# An antibody Fv against a Hymenobacter DUF4468 protein

The surface covered by the binder consisted mainly of loops, with an adjoining stretch of helix, and mixed hydrophobic side chains with polar and charged ones. It belonged to a DUF4468 domain-containing protein from Hymenobacter, and the binder was an antibody Fv made of heavy-chain (HC) and light-chain (LC) variable domains.

Target sequence: MNKLLFALALLYTAPVAQAQAQPAKATAKSSALPVDPDTGLVAYTGVVEVPGALQAHLYTRAAAWVAEHYPAATSAVQDKETGKLIVQGTAYPRAPAGFASSVTYTLSLYVKEGKYKYDFTGFRHEAKAGDDVGLGAFENEKVGNALTRDVLQKPWNGIRAETAAQVQRLIVSLAAAMNGAKDKSDF

Starting design: VH: EVQLLESGGGLVQPGGSLRLSCAASGFTFSNNAMSWVRQAPGKGLEWVSAINANGGNTYYADSVKGRFTISRDNSKNTLYLQMNSLRAEDTAVYYCAKSGIFSPSLDFWGQGTLVTVSS VL: DIVMTQSPDSLAVSLGERATINCKSSQSLLNSHVGKNALAWYQQKPGQPPKLLIYWASKRASGVPDRFSGSGSGTDFTLTISSLQAEDVAVYYCQQVLSLPFTFGQGTKVEIK

Computed backbone of the complex, before any changes:
Amino acid sequence: MNKLLFALALLYTAPVAQAQAQPAKATAKSSALPVDPDTGLVAYTGVVEVPGALQAHLYTRAAAWVAEHYPAATSAVQDKETGKLIVQGTAYPRAPAGFASSVTYTLSLYVKEGKYKYDFTGFRHEAKAGDDVGLGAFENEKVGNALTRDVLQKPWNGIRAETAAQVQRLIVSLAAAMNGAKDKSDF
Amino acid sequence: EVQLLESGGGLVQPGGSLRLSCAASGFTFSNNAMSWVRQAPGKGLEWVSAINANGGNTYYADSVKGRFTISRDNSKNTLYLQMNSLRAEDTAVYYCAKSGIFSPSLDFWGQGTLVTVSS
Amino acid sequence: DIVMTQSPDSLAVSLGERATINCKSSQSLLNSHVGKNALAWYQQKPGQPPKLLIYWASKRASGVPDRFSGSGSGTDFTLTISSLQAEDVAVYYCQQVLSLPFTFGQGTKVEIK
């Protein structure tokens, strides 16, 4: 574990039977963003129950959802046999004038009989090809150097918060798709 | 158009003091770190001092620490360098320069003001 | 302090020919947060203040002609003028902007041969 009490995955499970010891070290590293307590890296992760759903059906729903939300993405892994999907995604948070709005990340999806796991990791603010400067990994709570931090820090905090909000909306959207609320393949 | 206009240079004896000013226009002064860079006659560029955008952090080359003080007044769009205990080796053209927001690189420079320290 | 060393101290190049200036730092200039090298190049024409040419080792500042390019990484950097023009006669300085104090190289004078 799971780390999931500060992630939405805990909202998708039955009673929270396993209270974690505490995320003390992880929260000190990223007071506004969830971290994996084992790695110290920013991660949005959860395990969601879908009672009665077959692995093959969950995989089909996950693959369709990925195709819809990442139509231009280069997928790293698509393995129906093991129920594994890994895709490189890009978020476009609102950014103040003069800042690039591109944040890259990795989405890993694992499906099994009656449940799935999602894992959004590897968040990095990137410049678009060529001209803008990226602010780097989301694990860096402080940005800039001694001369630039007082100007860069508020925009950085905003970019991280807006990206987090977009990821949360993706998690909710994924949950709807995995429950079969809109299965176009039923035709 | 970005403009940086230095003033306050002149001839001073060793041990004397001068205060340099740099008037800024054409950009939002309070968004940018500022630096002083000097150039002795016939010599290269030497970074002297820098100050962050809000004025809370100041930095100095070892050659001027304890003698020079950088400051800014963001309400007047003005950067300052107070130079005390001046020495002959402080003789130089002093440039005011601004950093970009993302990089400490000096993207605009003033014309410079000459400080001559001579007995 | 990071020591910046340029070579050569001066060079003479025929009009239209390539000029190459090297800059070496006493330690890596890679900014690991940004993933770019914190190196700038400046041009100073006679009687003028310096002008920024290149930042982040390879990015041209606004209004800088295409004949100027920066390259290199880590500790070794190069400014190239692909086809020298008469108006390029100047002293060129590298500067590291990774850590304070932001030190300059000693300068390289470029002249027409």
């Amino acid at each position: 574990m799971n780390k999931l009490l500060f992630a939405l995955a805990l909202l998708y499970t039955a009673p929270v039977a396993q209270a974690q010891a505490q995320p003390a070290k992880a929260t000190a590293k990223s007071s506004a963003l969830p971290v994996d307590p084992d790695t110290g890296l920013v991660a949005y992760t959860g395990v969601v129950e879908v009672p009665g759903a077959l692995q093959a059906h969950l995989y089909t729903r996950a693959a369709a959802w990925v195709a819809e939300h990442y139509p231009a993405a280069t997928s790293a892994v698509q393995d129906k046999e093991t129920g594994k999907l890994i895709v490189q995604g890009t978020a476009y948070p609102r950014a103040p004038a003069g800042f690039a709005s591109s944040v890259t990340y990795t989405l890993s999806l694992y499906v099994k009989e009656g449940k799935y796991k999602y894992d959004f990791t590897g968040f990095r603010h990137e410049a678009k090809a060529g001209d803008d400067v990226g602010l780097g990994a989301f694990e860096n709570e402080k940005v800039g150097n001694a001369l630039t931090r007082d100007v860069l820090q508020k925009p950085w905090n905003g970019i991280r918060a807006e990206t987090a909000a977009q990821v949360q909306r993706l998690i909710v959207s994924l949950a709807a798709a995995m429950n079969g609320a809109k299965d176009k393949s039923d035709f | 158009e970005v403009q940086l206009l230095e003033s306050g240079g002149g001839l001073v004896q060793p041990g004397g003091s001068l205060r340099l000013s740099c008037a800024a226009s054409g950009f939002t002064f309070s968004n940018n770190a500022m630096s002083w860079v000097r150039q002795a006659p016939g010599k290269g560029l030497e970074w002297v001092s820098a100050i962050n955008a809000n004025g809370g952090n100041t930095y100095y080359a070892d050659s001027v620490k304890g003698r020079f003080t950088i400051s800014r007044d963001n309400s007047k769009n003005t950067l300052y360098l107070q130079m005390n205990s001046l020495r002959a080796e402080d003789t130089a053209v002093y440039y005011c320069a601004k950093s970009g927001i993302f990089s400490p690189s000096l993207d605009f420079w003033g014309q410079g003001t000459l400080v001559t320290v001579s007995s | 302090d990071i020591v910046m060393t340029q070579s050569p101290d001066s060079l003479a190049v025929s009009l239209g020919e390539r000029a190459t200036i090297n800059c070496k730092s006493s330690q890596s200039l890679l900014n690991s947060h940004v993933g770019k090298n914190a190196l700038a190049w400046y041009q100073q024409k006679p009687g003028q203040p310096p002008k920024l040419l290149i930042y982040w080792a390879s990015k041209r500042a606004s209004g800088v002609p295409d004949r100027f390019s920066g390259s290199g990484s880590g500790t070794d950097f190069t400014l190239t003028i692909s086809s020298l023009q008469a108006e390029d006669v100047a002293v060129y300085y590298c500067q590291q902007v990774l850590s304070l104090p932001f030190t300059f190289g000693q300068g390289t004078k470029v002249e027409i041969k």

All structures were computed, as was every judgment of whether a change strengthened, weakened or preserved binding; nothing was measured. Residues are numbered sequentially along each chain, without an antibody numbering scheme, and those lacking an HC or LC label belong to the target. Each variant was built on, and compared with, the best design up to that point, called the working design.

## The CDR-H3 tip and CDR-L1

The first change was HC Phe102→Thr, in CDR-H3, where the phenylalanine lay against Gly98, Phe99, Val133 and Leu152. It did not appreciably alter the predicted affinity, and the starting design was retained. Threonine gave up Gly98 but still reached the hydrophobic side chains, which suggested that a small residue could serve in this initial arrangement of the interface.

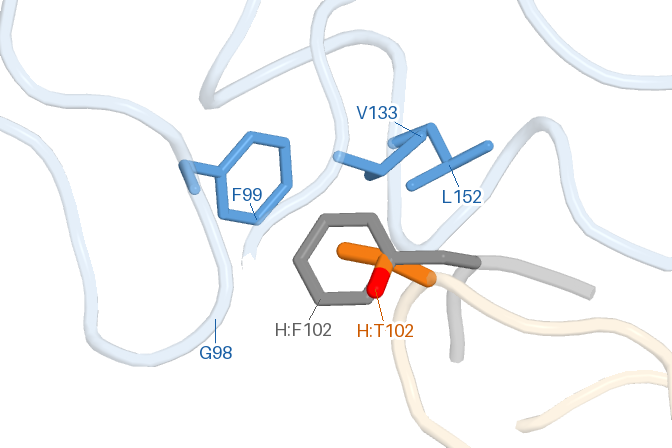
HC Phe102→Thr beside target Gly98, Phe99, Val133 and Leu152, with the old side chain in gray, the new one in orange and target residues in blue. Each close-up shows one of several predicted models, with close polar atoms joined by dashes; the discussion ignores those that don't recur across predictions.

LC His33→Tyr replaced a CDR-L1 histidine that rested on Asn140 and hydrogen-bonded to it. Introducing tyrosine raised predicted binding, and this variant became the working design. The new residue packed against Glu139 and Asn140, while its backbone formed hydrogen bonds with Arg124 and the backbone of Ala137. Elsewhere, the LC Val34 backbone bonded to Arg124, LC Leu100 met Leu147, and HC Phe102 exchanged Gly98 and Val133 for Leu135. The larger ring probably seated CDR-L1 more closely against the target loop, with effects extending across the interface.

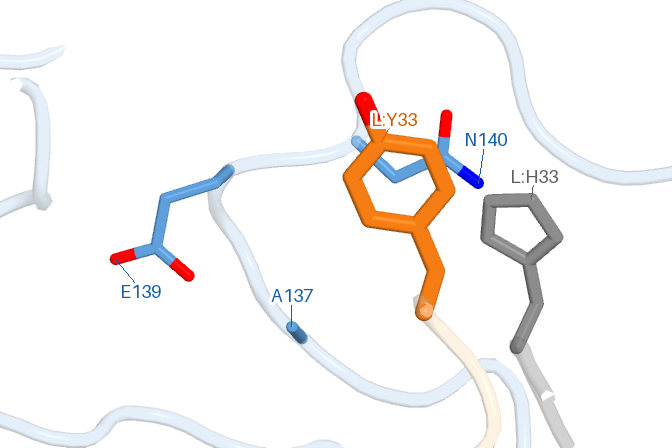
LC His33→Tyr with target Ala137, Glu139 and Asn140.

## Around Leu147 and Asp150

HC Ala50→Pro/Pro104→Thr combined a change in CDR-H2, where alanine contacted Leu147, with one in CDR-H3, where proline only grazed Asn145. The computed consequence for complex formation was a gain, and both changes were carried forward. HC Pro50 and Thr104 each packed on Leu147, joined by HC Trp47. HC Asn57 gained a hydrogen bond to the Ala146 backbone and HC Phe102 recovered Val133, although HC Tyr59 lost its contacts with Ala146 and Leu147, and LC Trp56 its contact with Val133. A snugger enclosure of the leucine was a plausible cause, but neither change could be credited alone.

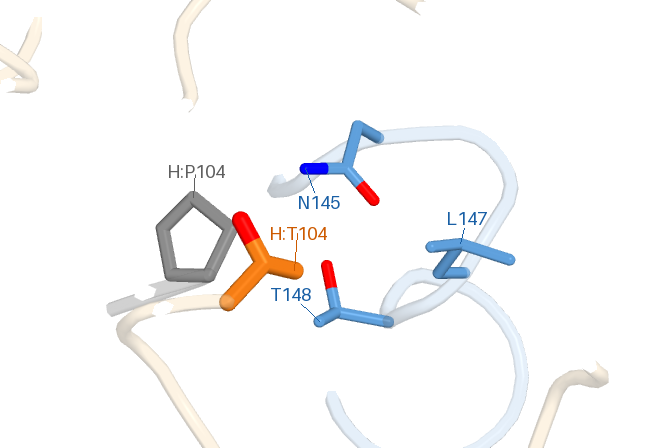
HC Pro104→Thr with target Asn145, Leu147 and Thr148.

In HC Asn52→Trp/Phe102→Val, the CDR-H2 asparagine being replaced had touched Leu147 and Asp150 and hydrogen-bonded to the latter, while the phenylalanine had covered Val133 and Leu135. Once both changes were introduced, the Fv was predicted to be a far weaker binder, and the variant was discarded. No reliable model of the complex emerged, so new contacts could not be described. Tryptophan may have been too bulky for a site suited to a small hydrogen-bond donor, but its effect could not be separated from that of the valine.

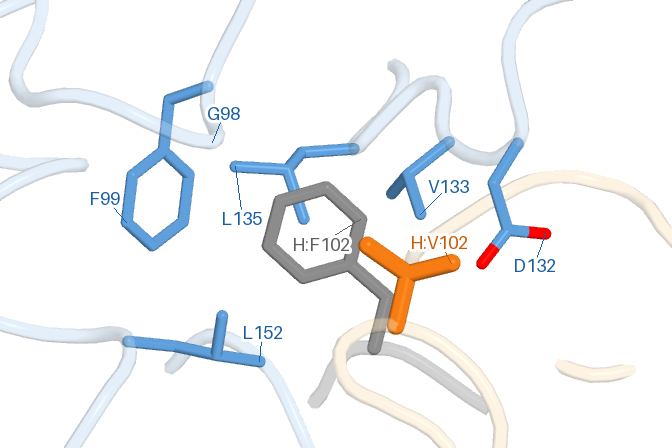
HC Phe102→Val, laid onto the earlier design's pose, with target residues including Phe99, Val133, Leu135 and Leu152.

## The margins near Arg124 and Ala146

HC Asn31→Lys/LC Gly35→Arg altered peripheral residues in CDR-H1 and CDR-L1, which had made only glancing contact with Val151 and Arg124, respectively. Together the changes increased the modelled affinity, giving a new working design. HC Lys31 remained marginal, whereas LC Arg35 packed against Arg124 despite their like charges. LC Val34 lost its backbone bond to Arg124 and came to rest on Leu135. Arginines can stack, and added positive charge might suit a surface bearing acidic residues such as Glu126, but the contacts did not clearly explain the gain or assign it to either change.

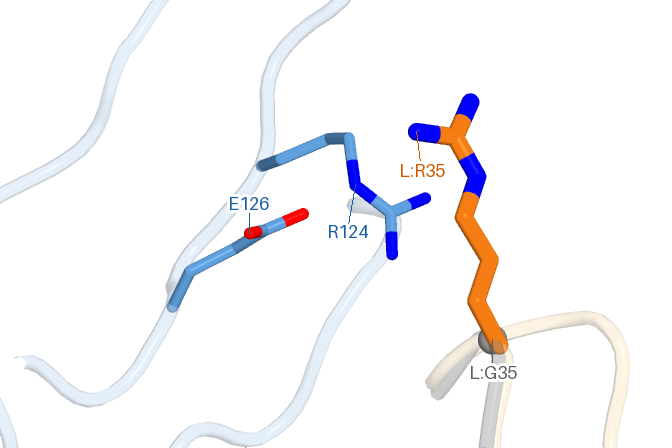
LC Gly35→Arg with target Arg124 and Glu126.

HC Asn57→Tyr replaced the CDR-H2 residue that hydrogen-bonded to the Ala146 backbone. Introducing it left predicted binding essentially intact, and the asparagine was kept. Tyrosine packed against Ala146 and Leu147 instead, so the added nonpolar contact may have roughly repaid the lost bond.

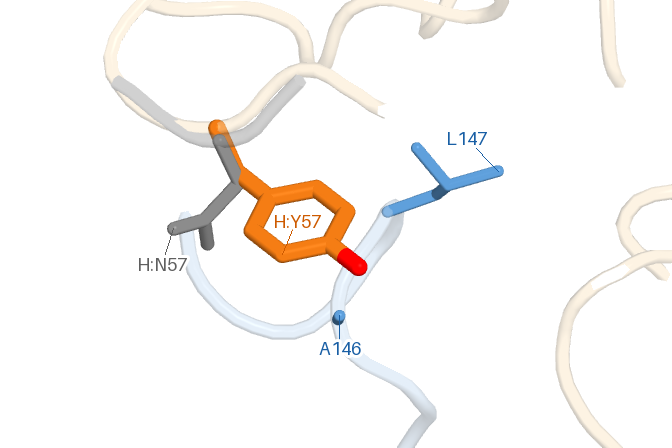
HC Asn57→Tyr with target Ala146 and Leu147.

## The loop from Val133 to Gly144

HC Phe102→Val was then examined alone, at a point when the ring spanned Val133, Gly134 and Leu135. The predicted consequence was a loss of binding, so phenylalanine stayed. Valine still touched Val133 and Leu135 but no longer Gly134. The contrast with threonine, which is similar in size and had been tolerated in the starting design, suggested that context mattered: the broad ring may have become valuable only after it shifted onto this stretch of loop.

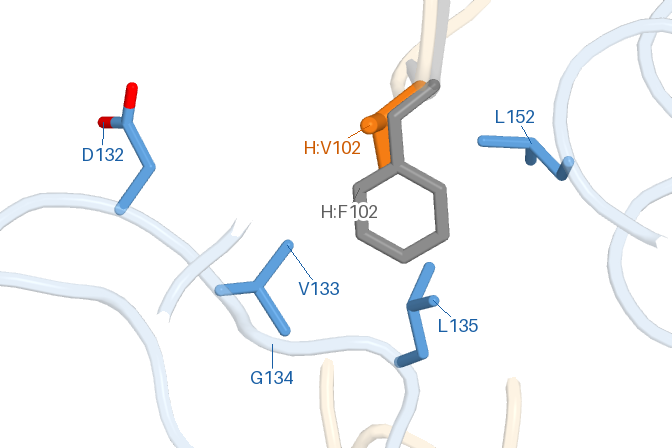
HC Phe102→Val with target Asp132, Val133, Gly134, Leu135 and Leu152.

HC Phe102→Val/LC Tyr33→Gln removed the same ring together with the tyrosine, which packed on Glu139 and Asn140 and bonded through its backbone to Arg124 and Ala137. With both in place, the Fv became a weaker binder in the prediction, and the working design stood. HC Val102 retained only Leu135, and LC Gln33 traded the tyrosine's contacts for hydrogen bonds to the backbone of Lys142 and Gly144. These bonds evidently did not rescue the variant, but because valine alone was already unfavorable, the cost of glutamine remained uncertain.

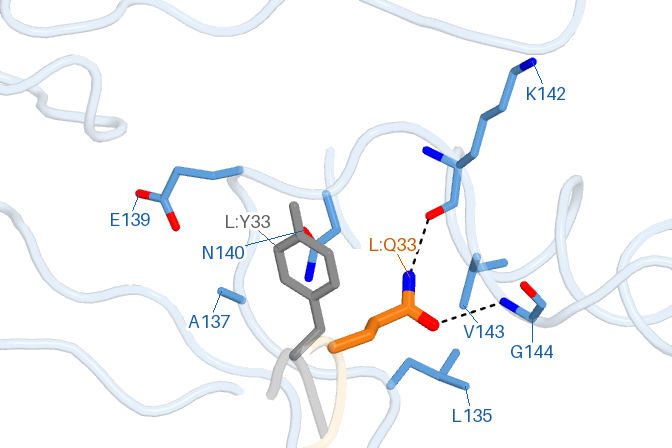
LC Tyr33→Gln with the target loop, including Ala137, Glu139, Asn140, Lys142 and Gly144.

## CDR-L3 and the heavy-chain loops

LC Phe102→Asp put a charge in place of a CDR-L3 ring that contacted Leu147. The change made little difference to the computed affinity and was not adopted. Aspartate formed no persistent contact with the target. The ring therefore appeared dispensable, perhaps because the heavy chain already surrounded much of the leucine.

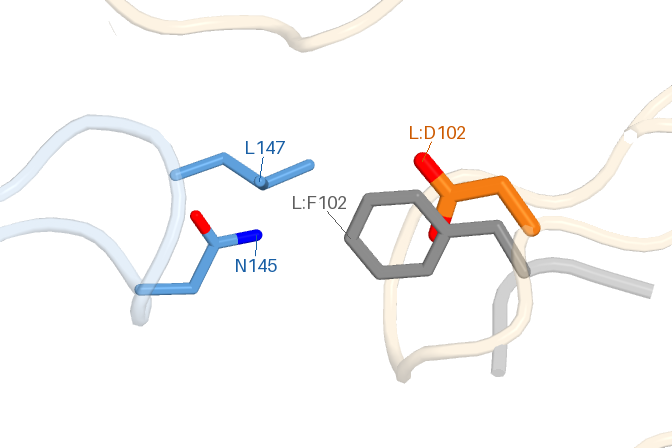
LC Phe102→Asp with target Asn145 and Leu147.

HC Pro50→Ala/Phe102→Val restored the original alanine where proline met Leu147, and again removed the ring lying along Val133, Gly134 and Leu135. Introducing the pair lowered predicted binding, and it was set aside. HC Ala50 still packed on Leu147, but HC Val102 merely brushed Val133, Leu135 and Leu152, and HC Asn57 lost its bond to Ala146. Proline may have helped position CDR-H2 for that bond, although the valine could have accounted for the outcome by itself.

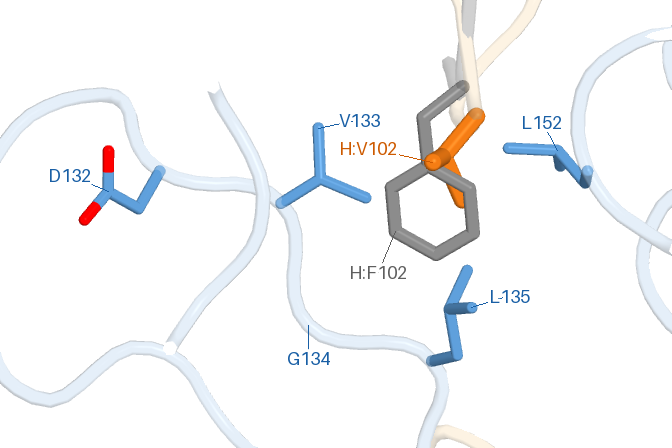
HC Phe102→Val in the variant also carrying HC Pro50→Ala, with target residues including Val133, Gly134, Leu135 and Leu152.

HC Ser105→Ala concerned a CDR-H3 residue with no stable target contact. Modelled complex formation showed essentially no difference, and serine was retained. Alanine likewise stayed clear of the target, consistent with a position where the hydroxyl contributed little.

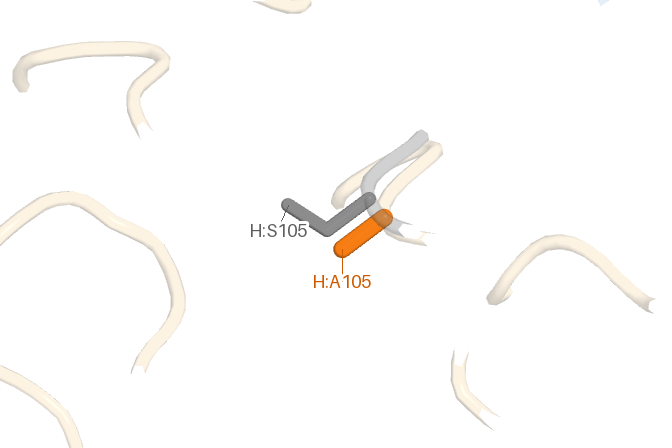
HC Ser105→Ala, with no target residue close enough to be drawn.

## The Asp150 and Asn140 contacts

HC Asn52→Gly/LC Tyr33→Ser shortened both the asparagine that engaged Leu147 and Asp150 and the tyrosine that engaged Arg124, Ala137, Glu139 and Asn140. Once so changed, the Fv was expected to bind far more weakly, and the variant was dropped. HC Gly52 lost the hydrogen bond to Asp150 and scarcely reached either former partner. LC Ser33 kept the backbone bond to Arg124 and hydrogen-bonded to Asn140, but lost the packing and the Ala137 bond. HC Asn57 gained packing against Ala146. Loosening separate anchors at once probably explained the size of the loss, though their shares were unresolved.

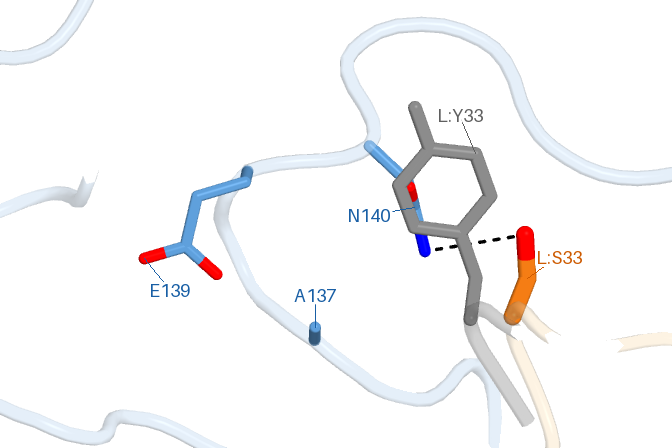
LC Tyr33→Ser with target Ala137, Glu139 and Asn140.

## The hydrophobic edges

HC Ile101→Phe enlarged a CDR-H3 residue that by then only skimmed Thr148, Val151 and Leu152. The predicted affinity was about the same, and isoleucine was kept. Phenylalanine packed against Phe99, Val133, Val151 and Leu152, a seemingly good hydrophobic match, and the contacts did not explain why it brought no benefit.

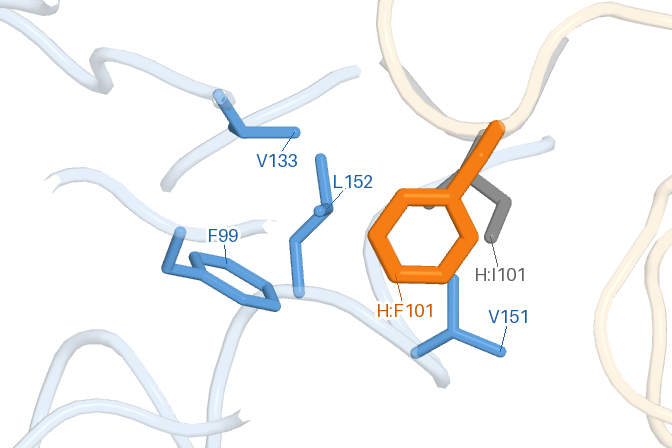
HC Ile101→Phe with target Phe99, Val133, Val151 and Leu152.

LC Phe102→Thr placed a small, uncharged residue at the CDR-L3 position that touched Leu147. Its introduction left computed binding largely intact, and the working design was unchanged. Threonine made no lasting target contact, and HC Phe102 lost its contact with Gly134. As with aspartate, the LC ring seemed to contribute little. The Gly134 contact also appeared not to be decisive by itself.

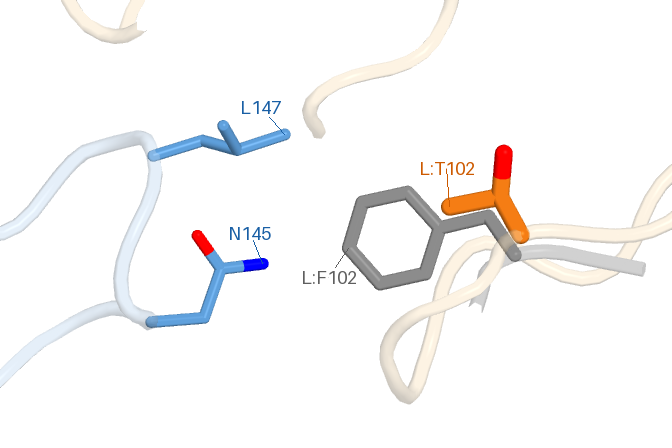
LC Phe102→Thr with target Asn145 and Leu147.

## What the target favored

The best design overall carried HC Asn31→Lys/Ala50→Pro/Pro104→Thr and LC His33→Tyr/Gly35→Arg. It was predicted to bind far better than the starting design, and its interface was modelled with confidence.

Final design: VH: EVQLLESGGGLVQPGGSLRLSCAASGFTFSKNAMSWVRQAPGKGLEWVSPINANGGNTYYADSVKGRFTISRDNSKNTLYLQMNSLRAEDTAVYYCAKSGIFSTSLDFWGQGTLVTVSS VL: DIVMTQSPDSLAVSLGERATINCKSSQSLLNSYVRKNALAWYQQKPGQPPKLLIYWASKRASGVPDRFSGSGSGTDFTLTISSLQAEDVAVYYCQQVLSLPFTFGQGTKVEIK

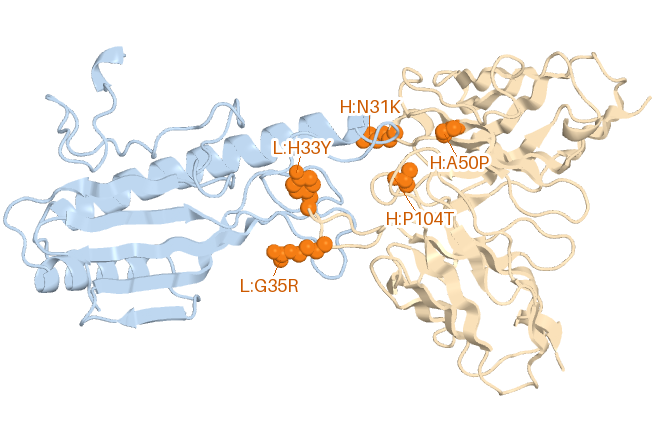
The final complex, with the target in pale blue, the binder in pale orange and the side chains that differ from the start as orange spheres.

The predictions favored a binder that enclosed Leu147, supplied hydrogen bonds to Asp150 and laid aromatic rings along the neighboring loop. In the final model, Leu147 was surrounded by compact residues, including HC Ala33, Pro50 and Thr104, the last also bonding to Asn145, with HC Tyr59 again alongside. Asp150 received hydrogen bonds from HC Asn52, Asn54 and the Ala53 backbone. Tyrosine was preferred to histidine at LC 33, against Glu139 and Asn140, and in the improved interface phenylalanine was preferred to valine at HC 102, against Val133 and Leu135. HC Lys31 and LC Arg35 were favored as a pair, for uncertain reasons.

HC 57, 101 and 105 and LC 102 tolerated the replacements tried, and extra packing at HC 57 or 101 brought no predicted gain. The predictions argued against shrinking HC Phe102 once it lay on Leu135. They argued most strongly against replacing HC Asn52 with tryptophan or glycine while also removing an aromatic anchor, although that asparagine was never changed alone.